Biochemist: The target is bacterial alkyl hydroperoxide reductase subunit F.

Target sequence: MALLGPKEQEIVRERLSGLTRDVEMVLFTDSSTLIAPGKEPCMYCKETKQLLEELKALSDKLHLVVYDLATPEGREMAKAYKVEAAPPLILREKGSEALNIRYRGIPAGYEFASLLEDLEMLGRDGHGLPENVVQELQNLPEEVVLQVFVTPTCPYCPQAVRTAHRLAYASPKVWGEMIEANEFPELAGRYHIHGVPDTIINHGKERVLGAQPLSQFLQAIKKAVGVKA

Starting nanobody sequence: QVQLQESGGGLVQAGGSLRLSCKASGIDSFFYIVTWYRQAPGKERELVALIALFGITETVDSVKGRFTISRDNVQNTVYLEMNNLKPEDTAVYYCNADHPIPGGSYWGQGTQVTVSS

Predicted complex (target, then binder):
């Protein structure tokens, strides 16, 4: 029944053993059997919850909060968290009000690496970005949304997700969203996603195709908001 | 400790079917991502299909609808079911097991598939 075998549990427990800050994982699920017009079903809500429950058991620094959109409380919390549909997974330091590091879809396959790296970043290592980059990100003239389209079977996708989430951790003006393309086919179609990873910036103003270096993301961000590179 | 053994290759007429097996030893979970690759003479190795946890699969367009990847949890074996085989499917087929958290990537020795016209 366990998703993580003994070897995986040992690896994860060891990697998380050094966390110095508590990390909160906020998951929205939808147990409703009715699918509203225009809404996509939550394909992997049960599996995502199980994965996070197993992960939480491997460190006392990890905290899991689950809200169900089928309940009045869940719908109220969805408004507070700026959640329109399940599932987002939101990661933050415990006690933070931050909402800007997100997974829309299951962090499975190669994206499990992204999830672990985020937990290490939030709970121990920080974003690791140069100070001049942090200052640029904090001084952006407007909010930036990075939608990183991925699939769980894409070995290069975690690099792009990691970049987006590091930028989001460094600045509240940056939102970093992993989007699992198979779970959101209408959204992927809207942006003509033909290969992954594909990062859509500010709803299509710019894009970064492939697992590109940080400098390419920064250039595209600056172009998207009208700042000279 | 981790070893992969492919089997099920052989000679088959165009339009025929084969089932390849990739049996893993030293792996006792399906957290690994298992990928079938193939390499035809004089060509680069190419991805064919892969399977991850929760039965998440991907198959390249050139074999979609003809090839199916699946996993048997009891036998710790990944299968590639190949139907409506064409001469261009002729290649050595390799299985790879890759751990999504850094900790190992393992290859089998390959099995020959030959499709005669």
């Amino acid at each position: 029944m366990a998703l993580l075998g003994p070897k995986e549990q040992e690896i994860v427990r060891e990697r998380l053993s050094g966390l110095t800050r508590d990390v909160e994982m906020v998951l929205f699920t939808d147990s409703s059997t009715l699918i509203a017009p225009g809404k996509e079903p939550c394909m992997y809500c049960k599996e995502t919850k199980q994965l996070l429950e197993e992960l939480k058991a491997l460190s006392d620094k990890l905290h899991l909060v689950v809200y169900d959109l089928a309940t009045p409380e869940g719908r109220e919390m969805a408004k507070a968290y700026k959640v329109e549909a399940a599932p987002p997974l939101i990661l933050r330091e415990k006690g933070s009000e931050a909402l800007n590091i997100r997974y829309r879809g299951i962090p499975a396959g190669y994206e499990f690496a992204s999830l672990l790296e985020d937990l290490e970043m939030l709970g121990r290592d920080g974003h690791g970005l140069p100070e001049n980059v942090v200052q640029e990100l904090q001084n952006l003239p407007e909010e930036v949304v990075l939608q990183v389209f991925v699939t769980p079977t894409c070995p290069y996708c975690p690099q792009a997700v990691r970049t987006a989430h590091r930028l989001a951790y460094a600045s509240p003006k940056v939102w970093g969203e992993m989007i699992e393309a198979n779970e959101f086919p209408e959204l992927a179609g809207r942006y003509h996603i033909h290969g992954v990873p594909d990062t859509i910036i500010n709803h299509g103003k710019e894009r970064v195709l492939g697992a590109q270096p940080l400098s390419q993301f920064l250039q595209a961000i600056k172009k998207a908001v009208g700042v000279k590179a | 400790q981790v070893q992969l053994q492919e089997s099920g290759g052989g000679l088959v007429q165009a339009g025929g079917s084969l089932r390849l097996s990739c049996k893993a030893s030293g792996i006792d979970s399906f957290f690994y991502i298992v990928t079938w690759y193939r390499q035809a003479p004089g060509k680069e190795r190419e991805l064919v299909a892969l399977i991850a946890l929760f039965g998440i699969t991907e198959t390249v367009d050139s074999v979609k609808g003809r090839f199916t990847i699946s996993r048997d949890n009891v036998q710790n074996t990944v299968y590639l079911e190949m139907n409506n085989l064409k001469p261009e499917d002729t290649a050595v087929y390799y299985c790879n097991a890759d751990h999504p958290i850094p900790g190992g990537s393992y290859w089998g020795q390959g099995t020959q598939v030959t499709v005669s016209s």

Structural biologist: All the structures and effects we discuss are computed predictions, plausible but not confirmed by measurement.

Biochemist: Numbering each chain sequentially, what does D98→Y in the binder's CDR3 do?

Structural biologist: It is expected to reduce affinity sharply. Aspartate lies against target Y110 and hydrogen-bonds to it. Tyrosine keeps the contact without the bond, and binder P100 loses touch with that ring too. The small hydrogen-bond acceptor probably fits better, so D98 stays.

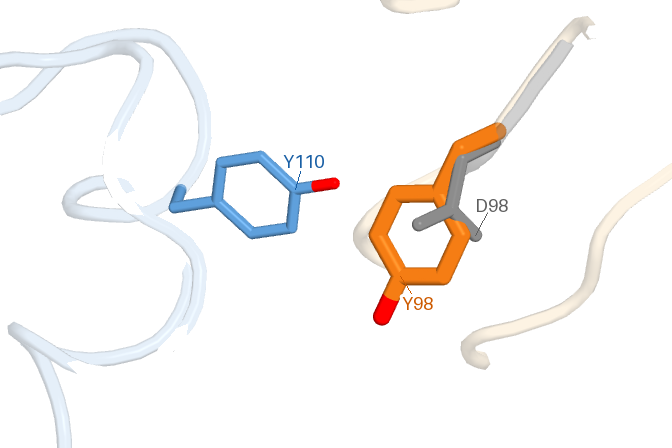
D98→Y beside target Y110, with the old side chain in gray, the new one in orange and the target in blue. Throughout, dashed lines are the polar contacts of just the one model drawn; a bond that most other predictions lack is treated as absent in the text.

Biochemist: What if D98→Y comes with I101→L, also in CDR3?

Structural biologist: The pair is expected to reduce affinity and is set aside. The same interactions with target Y110 disappear, while leucine, like isoleucine, meets target I11, F112 and L116. The penalty is smaller than for D98→Y alone, suggesting that leucine partly compensates.

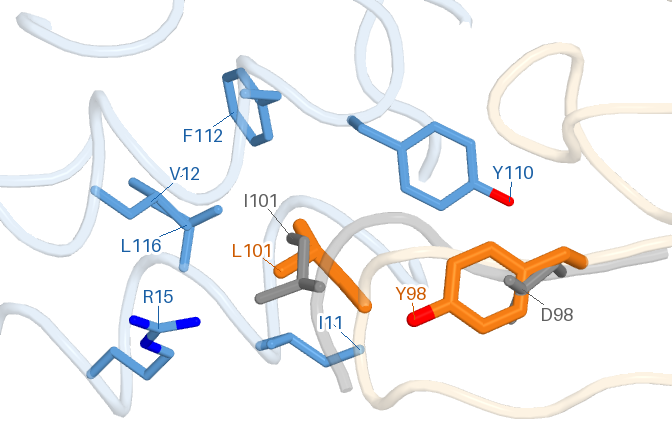
D98→Y and I101→L with target I11, Y110, F112 and L116.

Biochemist: How about I56→Y in CDR2 with P100→N in CDR3?

Structural biologist: A large drop in affinity is predicted. Binder position 56 trades target P152 for T153, and position 100 keeps target Y110 but loses G109. The whole nanobody shifts: its F31 leaves target L4, E8 and F112 for L3, and new contacts form nearby. Neither replacement can be blamed separately, and neither is kept.

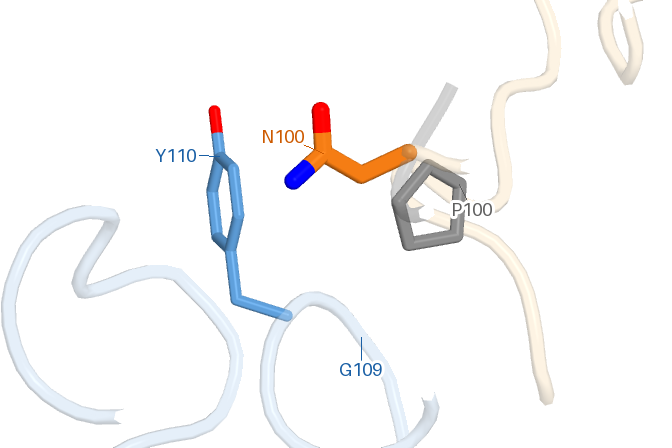
P100→N with target G109 and Y110.

Biochemist: And I56→F with E58→D, both in CDR2?

Structural biologist: This variant is expected to enhance affinity, and it becomes the working design. Where isoleucine touches only target P152, phenylalanine also reaches Y44, I106 and E180. The shorter aspartate gives up glutamate's hydrogen bond to target T153 and just grazes it. The ring's broader contact may outweigh that loss, though the two effects aren't separated.

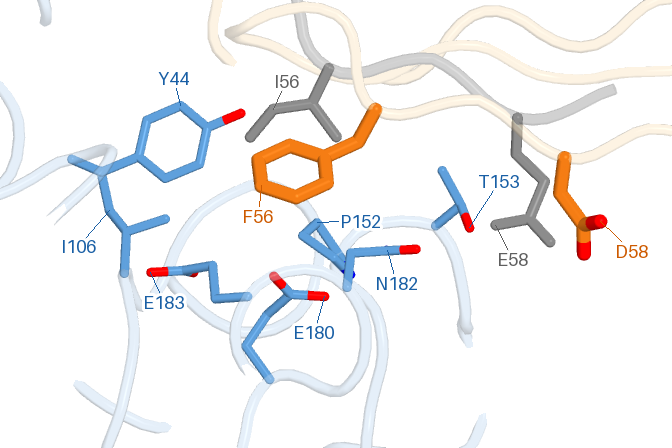
I56→F and E58→D among target Y44, I106, P152, T153 and E180.

Biochemist: What does I101→L alone do to that design?

Structural biologist: It is expected to enhance affinity and is carried forward. Here isoleucine contacts target I11 and F112, while leucine takes in A113 and L116 as well. The two are the same size, so leucine's different branching probably suits this hydrophobic, helical patch better. An approach between like charges, binder D28 and target E8, also disappears.

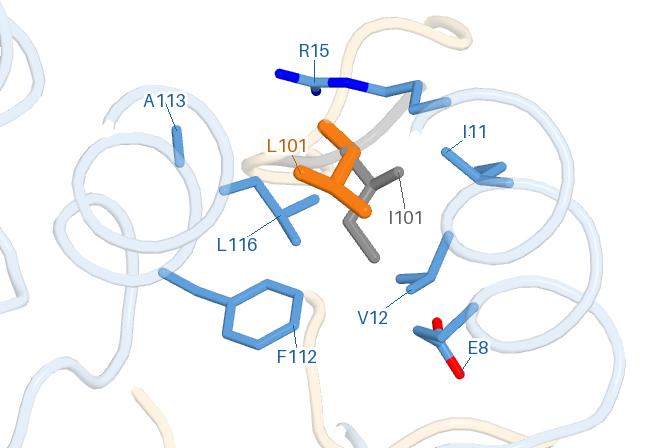
I101→L with target I11, F112, A113 and L116.

Biochemist: What about its neighbour, with P100→I?

Structural biologist: That is expected to reduce affinity, so proline stays. Isoleucine retains target G109 and Y110 and adds F112. However, binder I33 loses target G109, binder D98 no longer lies snugly against target Y110, and binder D28 nears target E8 again. Despite some new contacts elsewhere, proline's rigidity may be better at holding the loop in shape.

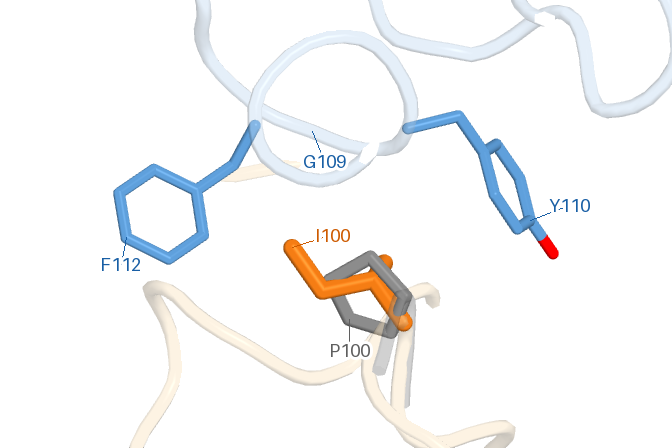
P100→I beside target G109, Y110 and F112.

Biochemist: How does D98→Y fare in the current working design?

Structural biologist: Predicted affinity again falls steeply, and D98 is retained. The hydrogen bond to target Y110 goes, and binder P100 comes away from target G109. New contacts from binder L101 to target E8 and binder P102 to target I11 apparently cannot compensate.

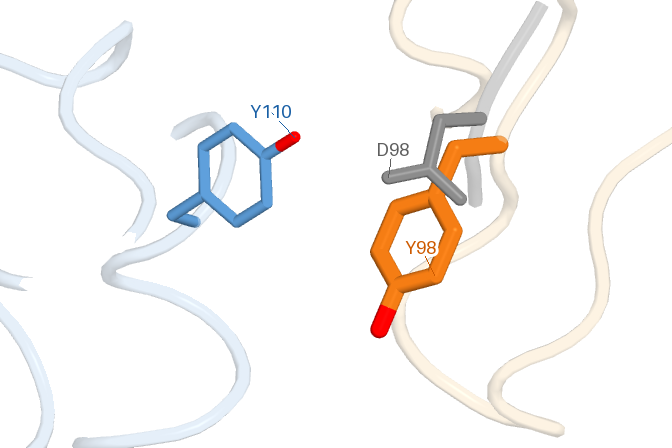
D98→Y next to target Y110.

Biochemist: What happens with L53→S in CDR2?

Structural biologist: Serine is expected to enhance affinity, and it joins the working design. Leucine has no consistent partner on the target, whereas serine hydrogen-bonds to the backbone of target G109. Glycine leaves its backbone accessible, which likely suits a small polar partner. Binder F30 loses contact with target M1, seemingly a tolerable cost.

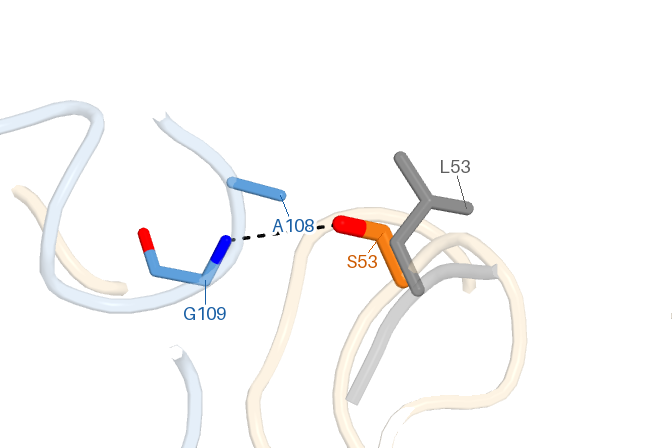
L53→S with target A108 and G109.

Biochemist: And in CDR1, S29→P together with I33→V?

Structural biologist: Together they are expected to reduce affinity, so both are dropped. Neither residue at binder position 29 engages the target consistently, and valine touches target G109 and Y110 just as isoleucine does. The contacts don't explain this result.

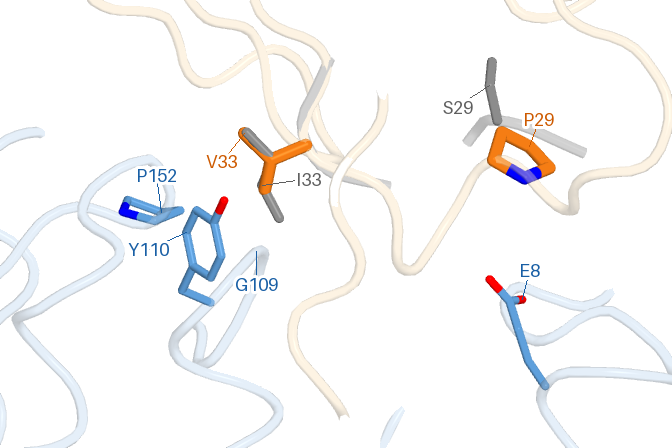
S29→P and I33→V with target E8, G109, Y110 and P152.

Biochemist: What comes of combining F56→D and D98→M?

Structural biologist: They are expected to reduce affinity greatly and aren't adopted. The nanobody can't be placed reliably, so its new contacts are unknown. The variant removes both the ring that covers target Y44, I106, P152, E180 and N182 and the carboxylate bonded to target Y110. Either loss could matter.

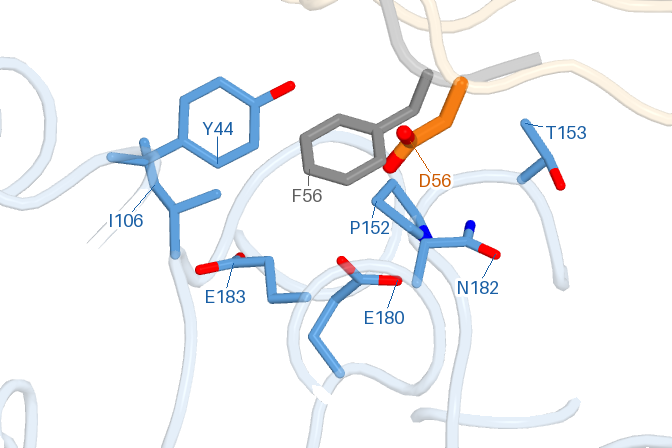
F56→D with target Y44, I106, P152, E180 and N182.

Biochemist: How about D98→N with L101→R?

Structural biologist: Much weaker binding is predicted, leaving the working design unchanged. The binding arrangement is again too uncertain to read. Asparagine removes the charge beside target Y110, and arginine brings a charge to a position that otherwise faces hydrophobic target I11, F112 and L116. Both are plausible causes.

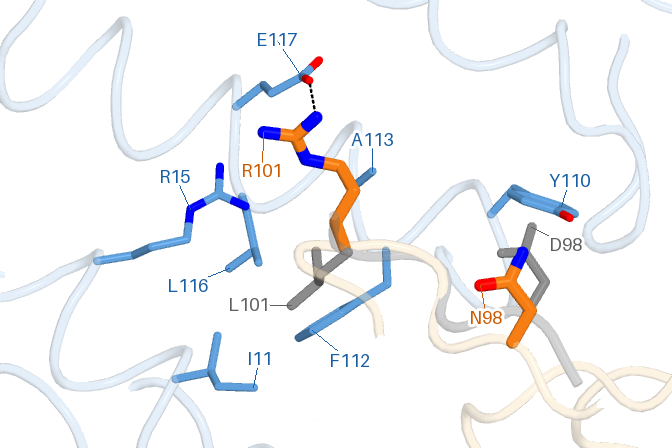
D98→N and L101→R with target I11, R15, Y110, F112 and L116.

Biochemist: And L101→A by itself?

Structural biologist: Alanine is expected to reduce affinity substantially. It loses leucine's contacts with target I11, F112, A113 and L116, and only brushes R15. Binder F54 also parts from target Y44, although binder D28 and D58 gain contacts. A methyl group seems too small to cover the patch, so leucine stays.

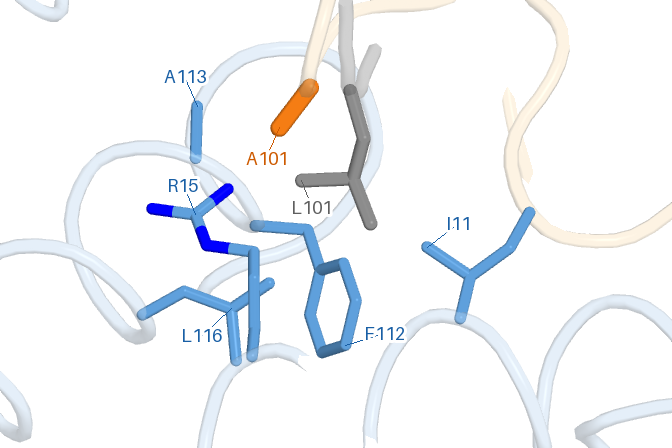
L101→A among target I11, R15, F112, A113 and L116.

Biochemist: What do F56→L and L101→M do together?

Structural biologist: Expected affinity goes down, and neither is kept. Leucine at 56 holds on to target Y44 and P152 but loses I106, E180 and N182. Methionine keeps target I11, F112 and L116 while exchanging A113 for E8. Both replacements are hydrophobic, so shape probably matters at one site or both.

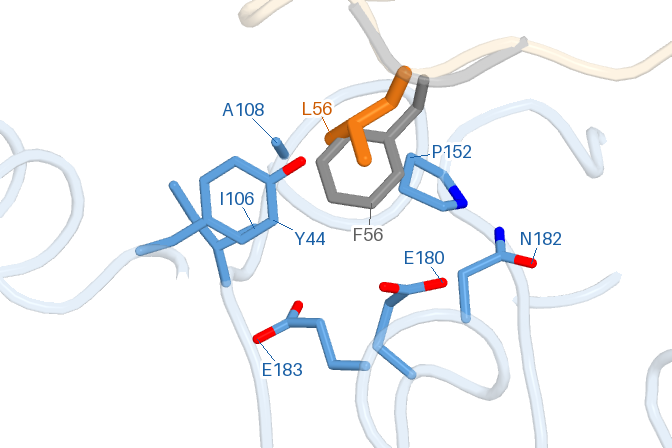
F56→L with target Y44, I106, P152, E180 and N182.

Biochemist: What about F56→V alone?

Structural biologist: It is expected to reduce affinity markedly, so phenylalanine remains. Valine touches target Y44 and P152 but falls short of I106, E180 and N182. As a single replacement, it supports the idea that the ring's reach matters here.

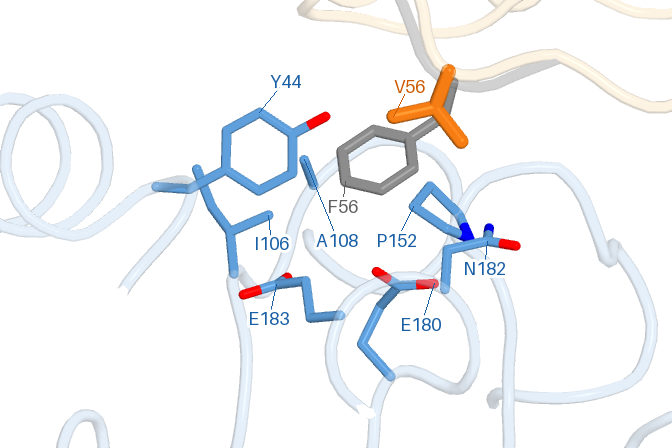
F56→V with target Y44, I106, P152, E180 and N182.

Biochemist: And F30→D in CDR1 with F56→G?

Structural biologist: A large loss of affinity is predicted, and the variant is set aside. Aspartate gives up binder F30's contact with target L3 and finds no lasting substitute. Glycine vacates the surface that binder F56 covers, merely skimming target T153. That fits the valine result, though position 30 may contribute too.

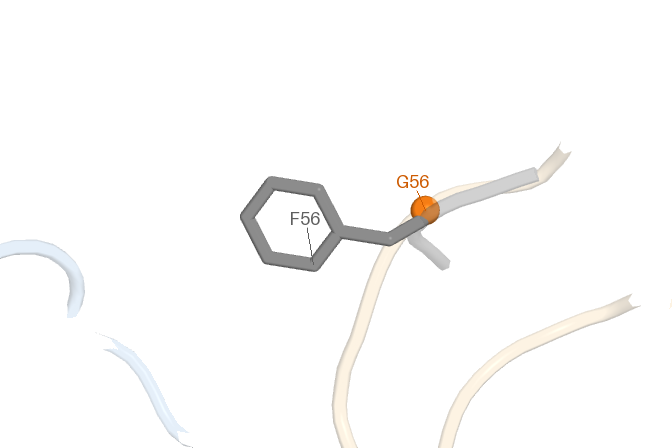
F56→G, with the old binder laid onto the new pose and no target residue close enough to draw.

Biochemist: Which design comes out best overall?

Structural biologist: The one carrying L53→S, I56→F, E58→D and I101→L, which together are expected to enhance affinity greatly over the start. Its interface is predicted with confidence.

Final sequence: QVQLQESGGGLVQAGGSLRLSCKASGIDSFFYIVTWYRQAPGKERELVALIASFGFTDTVDSVKGRFTISRDNVQNTVYLEMNNLKPEDTAVYYCNADHPLPGGSYWGQGTQVTVSS

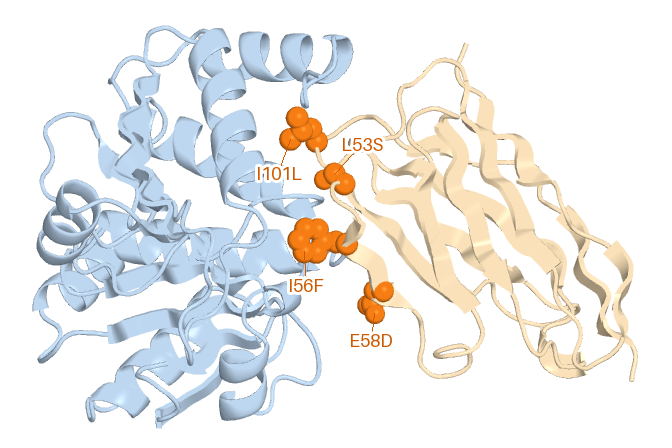
The whole final complex, with the target pale blue, the binder pale orange and the side chains that differ from the start as orange spheres.

Biochemist: So what does this target want from a binder?

Structural biologist: The predictions favor well-fitted hydrophobic side chains alongside small hydrogen-bonding ones. At binder position 56 they favor phenylalanine, spanning target Y44, I106, P152, E180 and N182. At 101 they favor leucine, against target I11, F112, A113 and L116. Serine at 53 bonds to the backbone of target G109, and aspartate at 98 bonds to target Y110, with the binder's P100 and I33 resting on both those residues. Binder F31 and F54 also make broad contacts, though no variant tests them.

The predictions argue against shrinking binder positions 56 or 101, putting tyrosine at 98, or giving up proline at 100. Charges at 56 or 101 also look unfavorable, but that evidence comes only from paired replacements.